# Tuning a nanobody against an ArsR family regulator

The target is a bacterial transcriptional regulator of the ArsR family. Its binding site is mostly helical, combining residues near both ends of the chain.

Target sequence: MQDVDILKAFANDRRLMILEWLKQPREHFPPQVDGDLVEDGVCAVLIAEKLGITPATLSEHMRILVQAELVHGKRIKQWIFYRRNEERVAGLKQGLFASL

Starting nanobody: EVQLVESGGRLVRTGGSLRLSCAASGSISSLAITGWFRQAPGKEREVVALIRLGRGKTWHADFVKGRFTISRDNAKNTVYLQMNSLKPEDTAVYYCAAVTGDDDTIYWGQGTQVTVSS

Structure prediction before any mutation:
């Protein structure tokens, strides 16, 4: 993972909001029918609805976050779920995420 | 299109100080984050310092903390890197980079050579 990928991930306020929500998904999203909010992640549909954006626009944001290895995507049936990569976030260059 | 122009790189002695400048021009309203990277011969390019333009928050790599400071002048659309207590290992080409918040395009300056002699 390149320092540039991290720079891109942090360049958009919506992506920073997503990362904050995924830190404590039960605080920000309703219970899901498929997939556990913490173990499997938050369904892309719920994230797009909370941001008020289209599924296509959300997919671009999530692609950037996945490329930076800050989130994992998991497919269950026809749906994709995203959870924060806590090991990766903890392993970021000291203070980078908290400072920006 | 955004253009980034670095200036200020030169030869300095160990312990010296230097200020680099990065002036931005063009379609700059969508720039979200700007920073300084450096690349020494035979090494990978590495991030030195970052600043979020809208919020003014800054970050510095551990290897430069206490010695380098990133800052900006809003009126001039210019980002600076103040470099103090320079060491031979700081010798590198220093690059300015900026990322848009809209489409995540990365712009790079041409680089400016900093050489620290013993």
């Amino acid at each position: 993972m390149q320092d540039v990928d991290i720079l891109k991930a942090f360049a958009n306020d919506r992506r920073l909001m997503i990362l904050e929500w995924l830190k404590q998904p039960r605080e920000h999203f309703p219970p899901q029918v498929d997939g556990d909010l913490v173990e499997d992640g938050v369904c892309a549909v719920l994230i797009a609805e909370k941001l008020g954006i289209t599924p296509a626009t959300l997919s671009e944001h999530m692609r950037i976050l996945v490329q930076a290895e800050l989130v994992h995507g998991k497919r269950i049936k026809q749906w994709i779920f995203y959870r924060r990569n806590e090991e990766r976030v903890a392993g970021l260059k000291q203070g980078l995420f908290a400072s920006l | 299109e955004v253009q980034l122009v670095e200036s200020g790189g030169r030869l300095v002695r160990t312990g010296g100080s230097l200020r680099l400048s990065c002036a931005a021009s063009g379609s700059i309203s969508s720039l979200a984050i700007t920073g300084w990277f450096r690349q020494a011969p035979g090494k990978e390019r590495e991030v030195v310092a970052l600043i979020r333009l809208g919020r003014g928050k800054t970050w510095h790599a551990d290897f430069v903390k206490g010695r380098f400071t990133i800052s900006r002048d809003n009126a001039k659309n210019t980002v600076y890197l103040q470099m103090n207590s320079l060491k031979p290992e700081d010798t590198a080409v220093y690059y300015c980079a900026a990322v848009t918040g809209d489409d995540d395009t990365i712009y790079w300056g041409q680089g400016t050579q900093v050489t620290v002699s013993s």

Every complex here is a computed model, and every binding outcome is a prediction rather than a measurement. Numbering is sequential along each chain, and residues belong to the nanobody unless assigned to the target. Each variant is compared with its parent, the best design so far.

## p.Ile33Pro and p.Leu50Asp

Q: Ile33 (CDR1) and Leu50 (CDR2) both contact target Leu7. Do these mutations weaken binding?

A: Yes, binding is predicted to weaken. No reliable pose emerges, but proline may distort the backbone, and aspartate suits a nonpolar patch poorly.

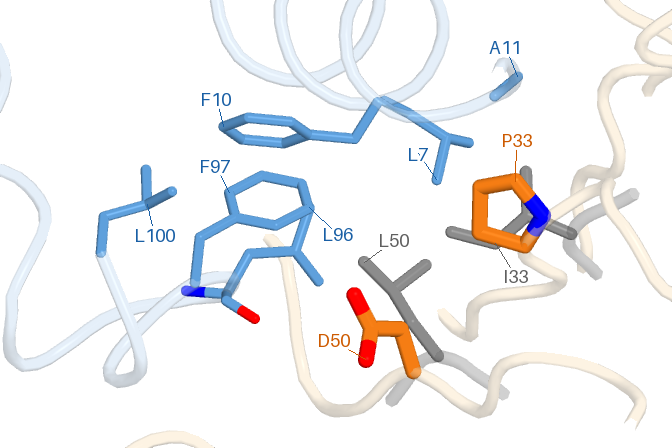
p.Ile33Pro and p.Leu50Asp near target Leu7 and Ala11, with old side chains gray, new ones orange and target residues blue. These views use one predicted model apiece and draw its polar contacts as dashes; the text follows the consensus of the predictions, so the two can differ.

## p.Ile28Thr and p.Ile106Val

Q: Ile28 (CDR1) has no lasting contact, while Ile106 (CDR3) meets target Val4 and Lys8. What effect is expected?

A: Binding is expected to strengthen, and both mutations are kept. Val106 holds the same contacts, and framework Arg45 gains a salt bridge to target Asp3. The smaller valine may let the framework settle closer.

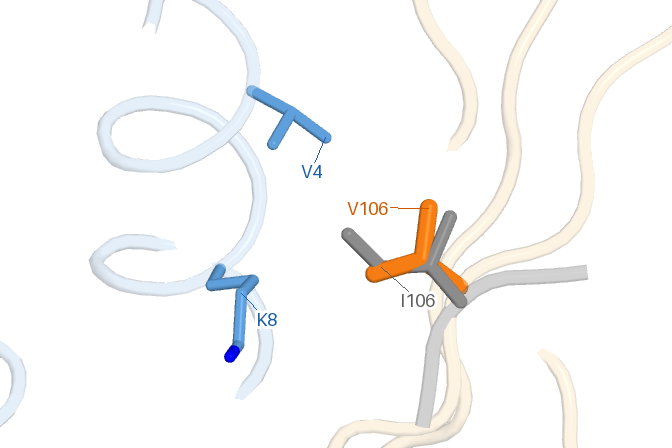
p.Ile106Val beside target Val4 and Lys8.

## p.Ala32Met, p.Lys57Leu, p.Ala97Trp and p.Ala98Met

Q: Ala32 (CDR1) contacts target Ala11, Lys57 (CDR2) grazes target Ser99, and Ala97 and Ala98 (CDR3) graze target Leu7. Is binding preserved, improved or reduced?

A: Predicted binding is greatly reduced, with no dependable pose. Enlarging three alanines probably causes crowding.

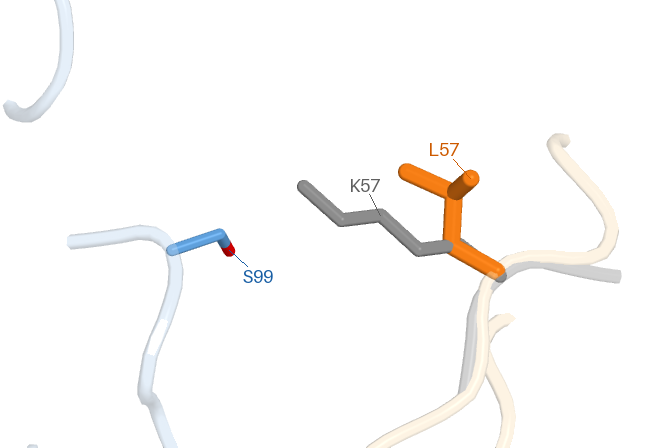
p.Lys57Leu near target Ser99, overlaid on the parent's pose.

## p.Arg52Asn, p.Gly54Asp, p.Lys57Ser and p.Thr100Asp

Q: Arg52 (CDR2) hydrogen-bonds to the target backbone and pairs with target Asp13; the other three touch little or nothing. Is this variant a weaker binder?

A: Yes, it is modelled as weaker. Ser57 reaches target Leu96, but Asn52 loses arginine's bonds and seems to offer little packing in exchange.

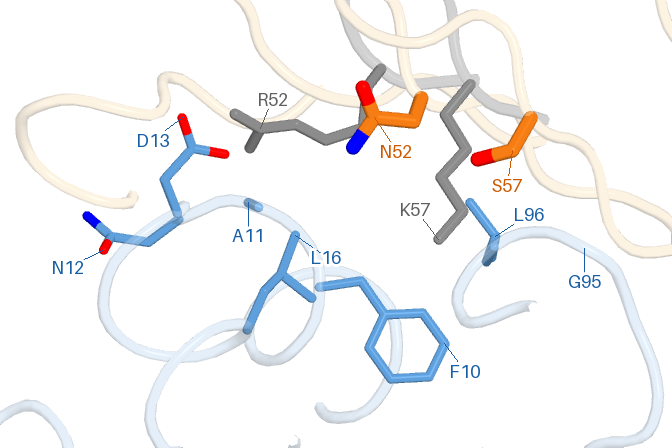
p.Arg52Asn and p.Lys57Ser with target Phe10, Asp13 and Leu96.

## p.Arg52Leu and p.Ala98Ser

Q: Arg52 also leans on target Leu16, while Ala98 brushes target Leu7. What should these mutations do?

A: They are expected to enhance binding and are carried forward. Leu52 rests on target Leu96, Trp59 gains target Leu92, and Ser98 has no stable contact. Nonpolar packing may more than repay the lost polar bonds.

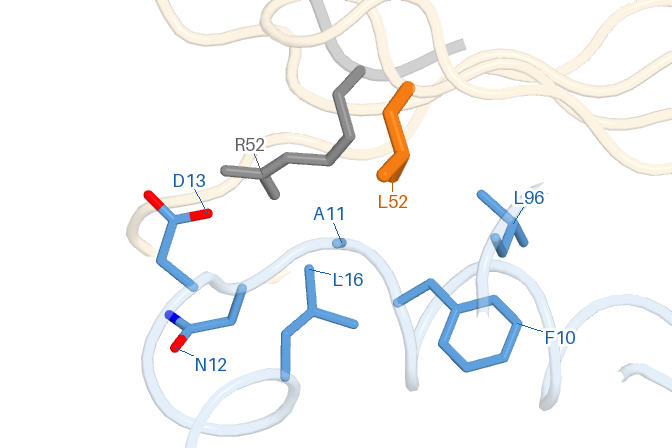
p.Arg52Leu among target Phe10, Asp13, Leu16 and Leu96.

## p.Ile33Met and p.Gly35Tyr

Q: In CDR1, Ile33 covers target Leu7 and Ala11, and Gly35 just reaches that leucine. Does binding hold, rise or fall?

A: Predicted binding falls sharply, and the pose is uncertain. Tyrosine may not fit where glycine sits.

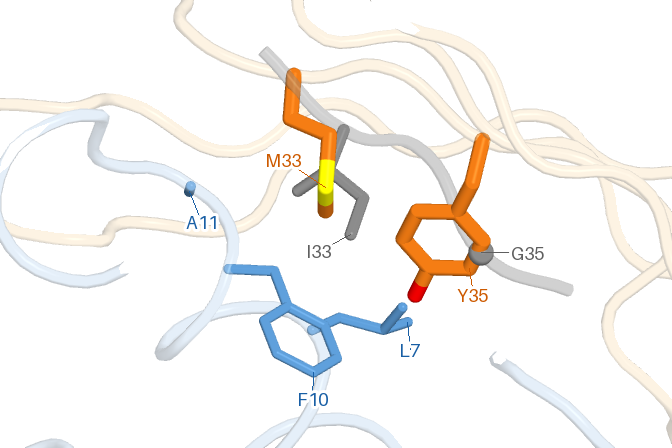
p.Ile33Met and p.Gly35Tyr near target Leu7, Phe10 and Ala11.

## p.Leu52Ile and p.Ala97Met

Q: Leu52 contacts target Leu96, and Ala97 skims target Leu7. Does this pair weaken binding?

A: Yes, the prediction is far weaker, without a reliable pose. Branching near the backbone at 52 or bulk at 97 could be responsible.

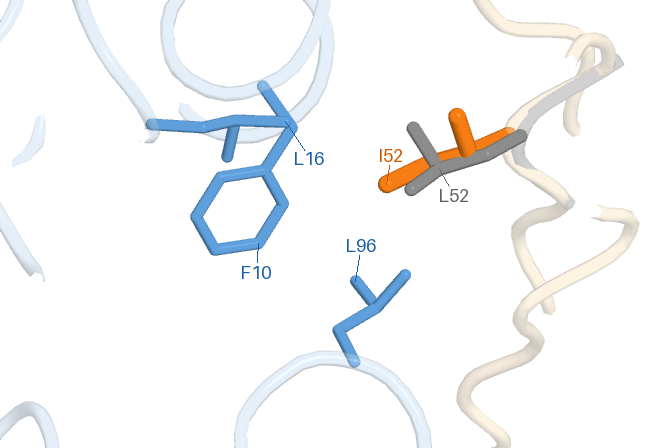
p.Leu52Ile near target Phe10, Leu16 and Leu96, overlaid on the parent's pose.

## p.Thr28Ile, p.Ile33Val, p.Leu52Gly and p.Lys57Gly

Q: Ile33 contacts target Leu7 and Ala11, Leu52 contacts target Leu96, and the others touch little or nothing. What is the expected effect?

A: Binding is expected to diminish greatly. Val33 keeps both partners, but Gly52 scarcely reaches the target, and framework Phe37 loses target Val4. Removing leucine probably leaves a gap.

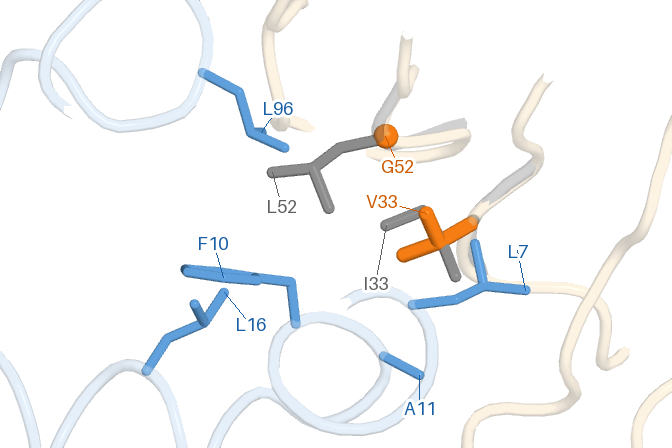
p.Ile33Val and p.Leu52Gly with target Leu7, Ala11 and Leu96.

## p.Trp59Tyr and p.Val106Leu

Q: Trp59 (CDR2) spans target Leu92 and Leu96, and Val106 meets target Val4 and Lys8. Is binding preserved, improved or reduced?

A: Reduced, by prediction. Leu106 keeps its partners, Tyr59 shifts to target Phe10, Leu96 and Phe97, and Leu50 loses target Leu7. The smaller ring may seat the nanobody less well.

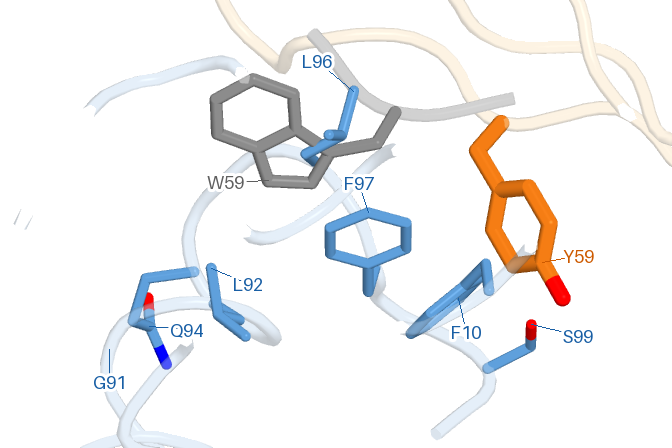
p.Trp59Tyr among target Phe10, Leu92, Leu96 and Phe97.

## p.Leu52Asn and p.Asp104Asn

Q: Leu52 lies against target Leu96, and Asp104 (CDR3) forms a salt bridge with target Arg15. Do two asparagines make a weaker binder?

A: Yes, a much weaker one is predicted, with no trustworthy pose. Losing both nonpolar packing and a charge pair is a plausible cause.

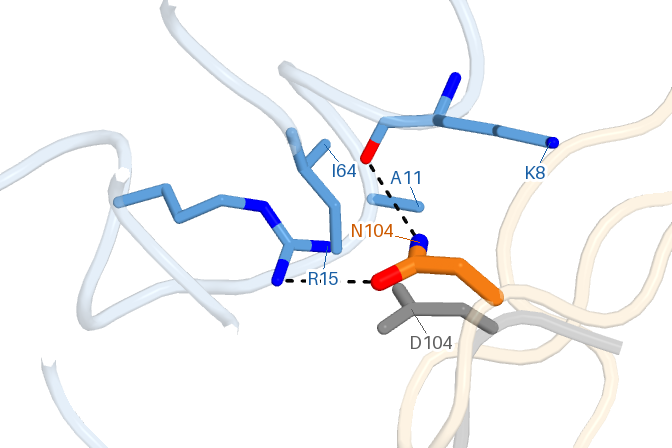
p.Asp104Asn near target Arg15 and Ile64.

## p.Trp59Ile and p.Thr100Met

Q: Trp59 covers target Leu92 and Leu96, while Thr100 (CDR3) grazes target Ala11. What should happen to binding?

A: It is expected to drop steeply. Ile59 makes only glancing contacts, and Met100 no lasting ones. Phe37 and Leu50 lose packing, and Gly101 loses its backbone hydrogen bond to target Asn12, suggesting that tryptophan steadies the wider interface.

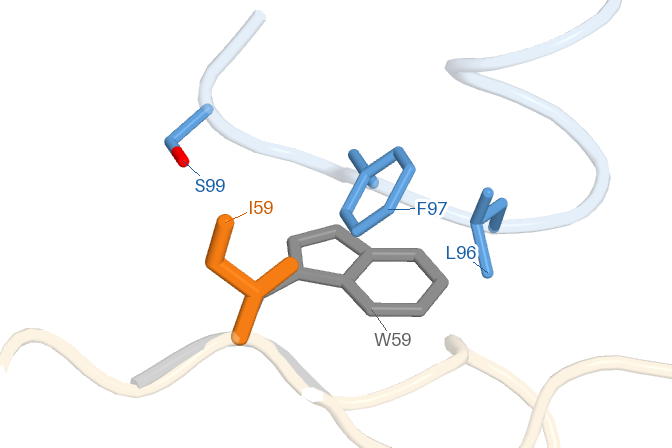
p.Trp59Ile near target Leu96 and Ser99, with the parent overlaid on the variant's pose.

## p.Leu52Met and p.Thr58Leu

Q: In CDR2, Leu52 touches target Leu96, and Thr58 shares a backbone hydrogen bond with it. Does binding hold, rise or fall?

A: Predicted binding roughly holds, and the parent stays. That bond is lost, but Met52 meets target Phe10, and Lys65 bonds to the backbone of target Gln94. Gains and losses may cancel.

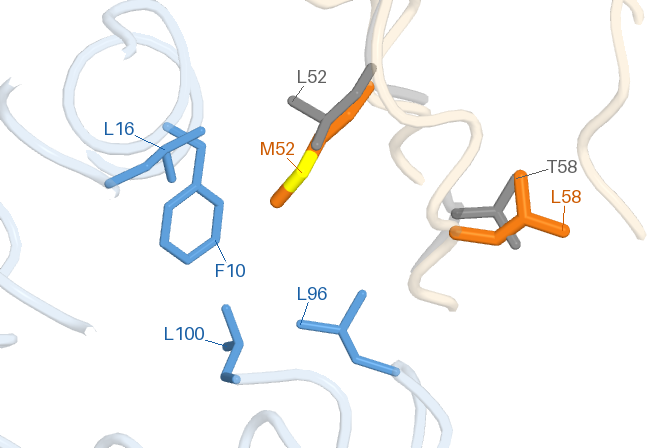
p.Leu52Met and p.Thr58Leu with target Phe10, Leu16 and Leu96.

## p.Ile33Val and p.Gly54Lys

Q: Ile33 sits on target Leu7 and Ala11, while Gly54 (CDR2) has no regular partner. Is this variant weaker?

A: It is predicted to be stronger, in fact, and becomes the parent. Val33 keeps the same partners and Lys54 finds none, so the contacts do not explain the gain.

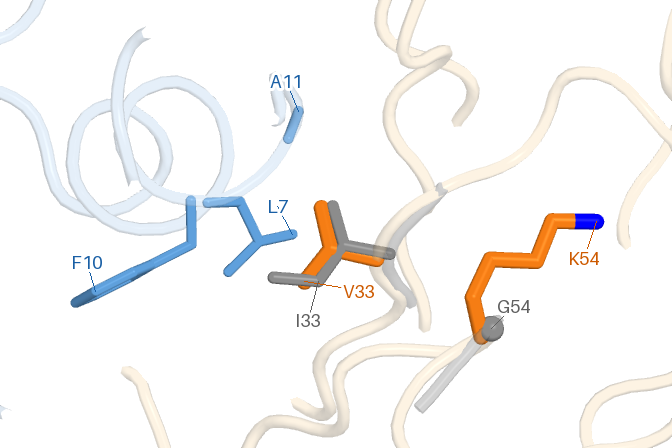
p.Ile33Val and p.Gly54Lys with target Leu7, Phe10 and Ala11.

## p.Ala32Gly, p.Arg55Tyr, p.Thr58Ala and p.Thr100Asp

Q: Ala32 contacts target Ala11, Arg55 (CDR2) pairs with target Asp13, and both threonines now touch only lightly. What effect is expected?

A: Binding is expected to improve, and all four are kept. Tyr55 hydrogen-bonds to target Asp13 and lies against target Leu16, while Lys54 takes over the salt bridge. This shared grip may explain the gain, though no mutation is tested alone.

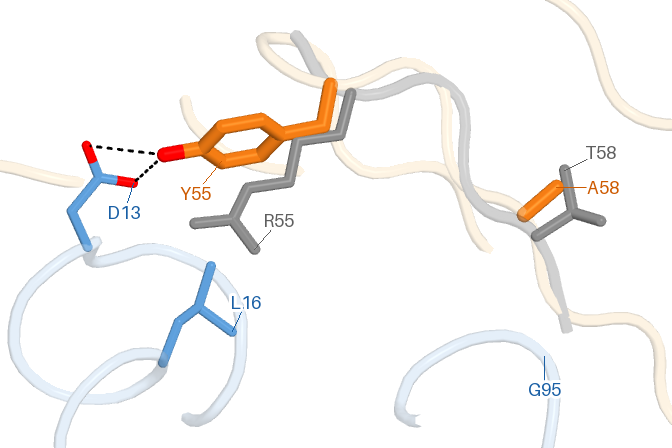
p.Arg55Tyr and p.Thr58Ala with target Asp13, Leu16 and Gly95.

## p.Lys54Tyr and p.Tyr55Ser

Q: Lys54 and Tyr55 both engage target Asp13. Is binding preserved, improved or reduced?

A: Computed binding is reduced. Neither replacement holds a contact, so releasing that aspartate is the likely cost.

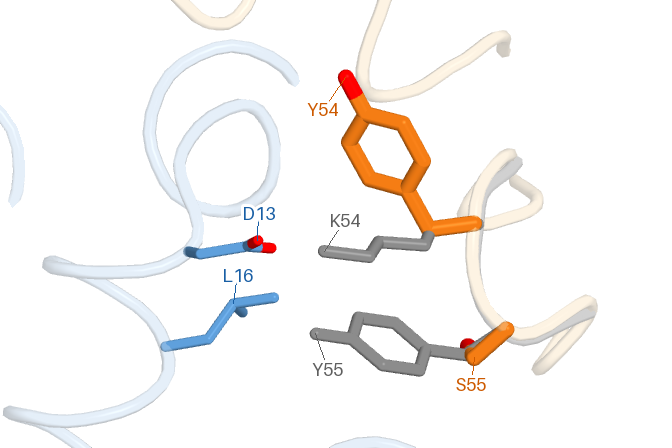
p.Lys54Tyr and p.Tyr55Ser near target Asp13 and Leu16.

## p.Val33Tyr, p.Leu52Ile, p.Tyr55Asp and p.Gly101Phe

Q: Val33 contacts target Leu7, Leu52 now meets target Phe10 and Leu16, and Tyr55 and Gly101 (CDR3) bond to target Asp13 and Asn12, respectively. Do these mutations weaken binding?

A: Yes, severely in the prediction, which yields no settled pose. The new rings may clash, and Asp55 may repel target Asp13.

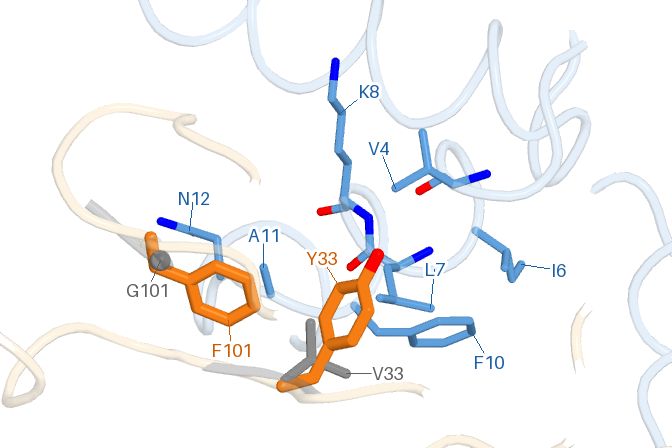
p.Val33Tyr and p.Gly101Phe near target Leu7, Ala11 and Asn12, overlaid on the parent's pose.

## p.Tyr55Phe and p.Asp104Met

Q: Tyr55 hydrogen-bonds to target Asp13, and Asp104 pairs with target Arg15. What should nonpolar replacements do?

A: They are expected to diminish binding greatly. The pose is unresolved, but neither side chain can form those polar bonds, which probably matters.

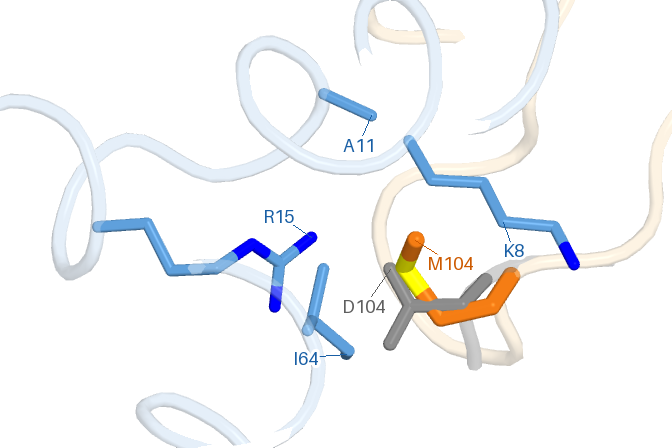
p.Asp104Met near target Arg15 and Ile64.

## p.Gly32Ala, p.Tyr55Ser, p.Lys57Leu and p.Ser98Ala

Q: Of these positions, only Tyr55 makes substantial contact, with target Asp13 and Leu16. Does binding hold, rise or fall?

A: Modelled binding falls. Ala32 regains target Ala11, but Ser55 has no stable partner and Lys54 loses its salt bridge, suggesting that tyrosine helps position its neighbour.

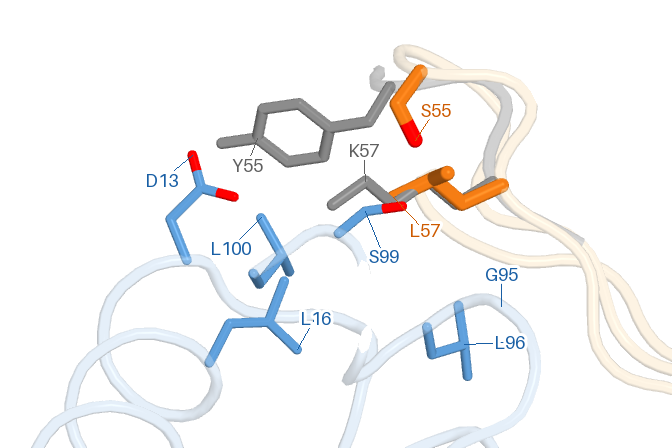
p.Tyr55Ser and p.Lys57Leu with target Asp13, Leu16 and Leu96.

## p.Gly32Trp, p.Lys54Asn, p.Lys57Trp and p.Val99Tyr

Q: Val99 (CDR3) nestles among target Leu7, Lys8 and Ala11, Lys54 pairs with target Asp13, and the others touch lightly. Is this a weaker binder?

A: Yes, far weaker by prediction, with no convincing pose. Large rings at 32 and 99 probably crowd the target helix.

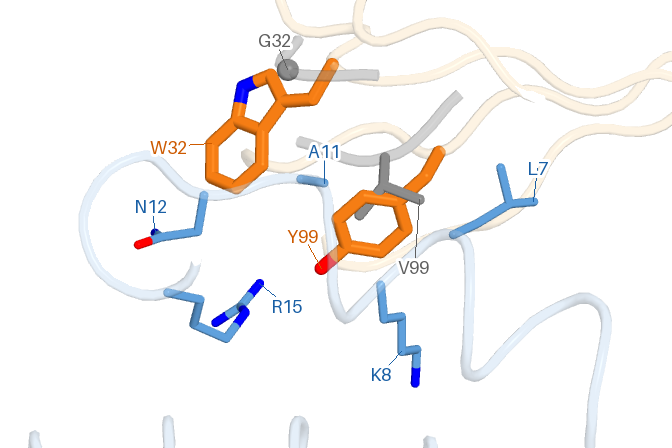
p.Gly32Trp and p.Val99Tyr near target Leu7, Lys8 and Ala11.

## The resulting design

The best design carries p.Ile28Thr, p.Ala32Gly, p.Ile33Val, p.Arg52Leu, p.Gly54Lys, p.Arg55Tyr, p.Thr58Ala, p.Ala98Ser, p.Thr100Asp and p.Ile106Val. It is predicted to bind far better than the start, with a confidently modelled interface.

Final sequence: EVQLVESGGRLVRTGGSLRLSCAASGSTSSLGVTGWFRQAPGKEREVVALILLKYGKAWHADFVKGRFTISRDNAKNTVYLQMNSLKPEDTAVYYCASVDGDDDTVYWGQGTQVTVSS

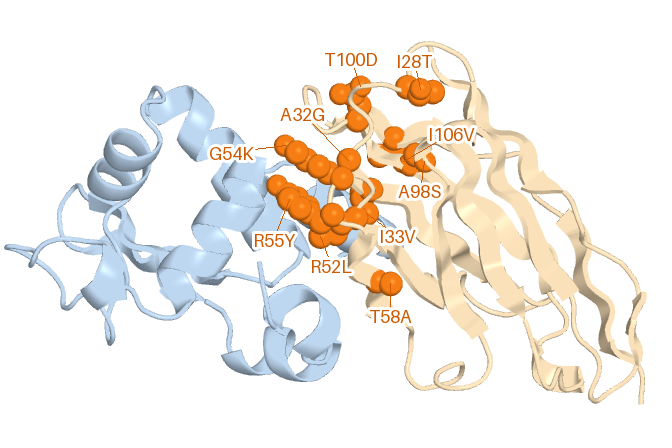
The final complex, with the target pale blue, the nanobody pale orange and mutated side chains as orange spheres.

## What this target wants

The predictions favor compact nonpolar side chains against target Val4, Leu7 and Ala11: Val33, Leu50, Val99 and Val106, supported by the framework rings of Phe37 and Trp108. They also favor leucine, or perhaps methionine, at 52 near target Phe10, and tryptophan at 59 across target Leu92 and Leu96.

Around this core, the models favor complementary polar partners: Arg45 for target Asp3, Lys54 and Tyr55 for target Asp13, the Gly101 backbone for target Asn12, and Asp104 for target Arg15.

Because the mutations come in groups, lessons about single positions remain inferences. Still, the predictions argue against bulky residues at 32, 35 and 97, rings at 33, 99 and 101, shrinking Trp59, glycine or asparagine at 52, and giving up the polar contacts of Tyr55 or Asp104.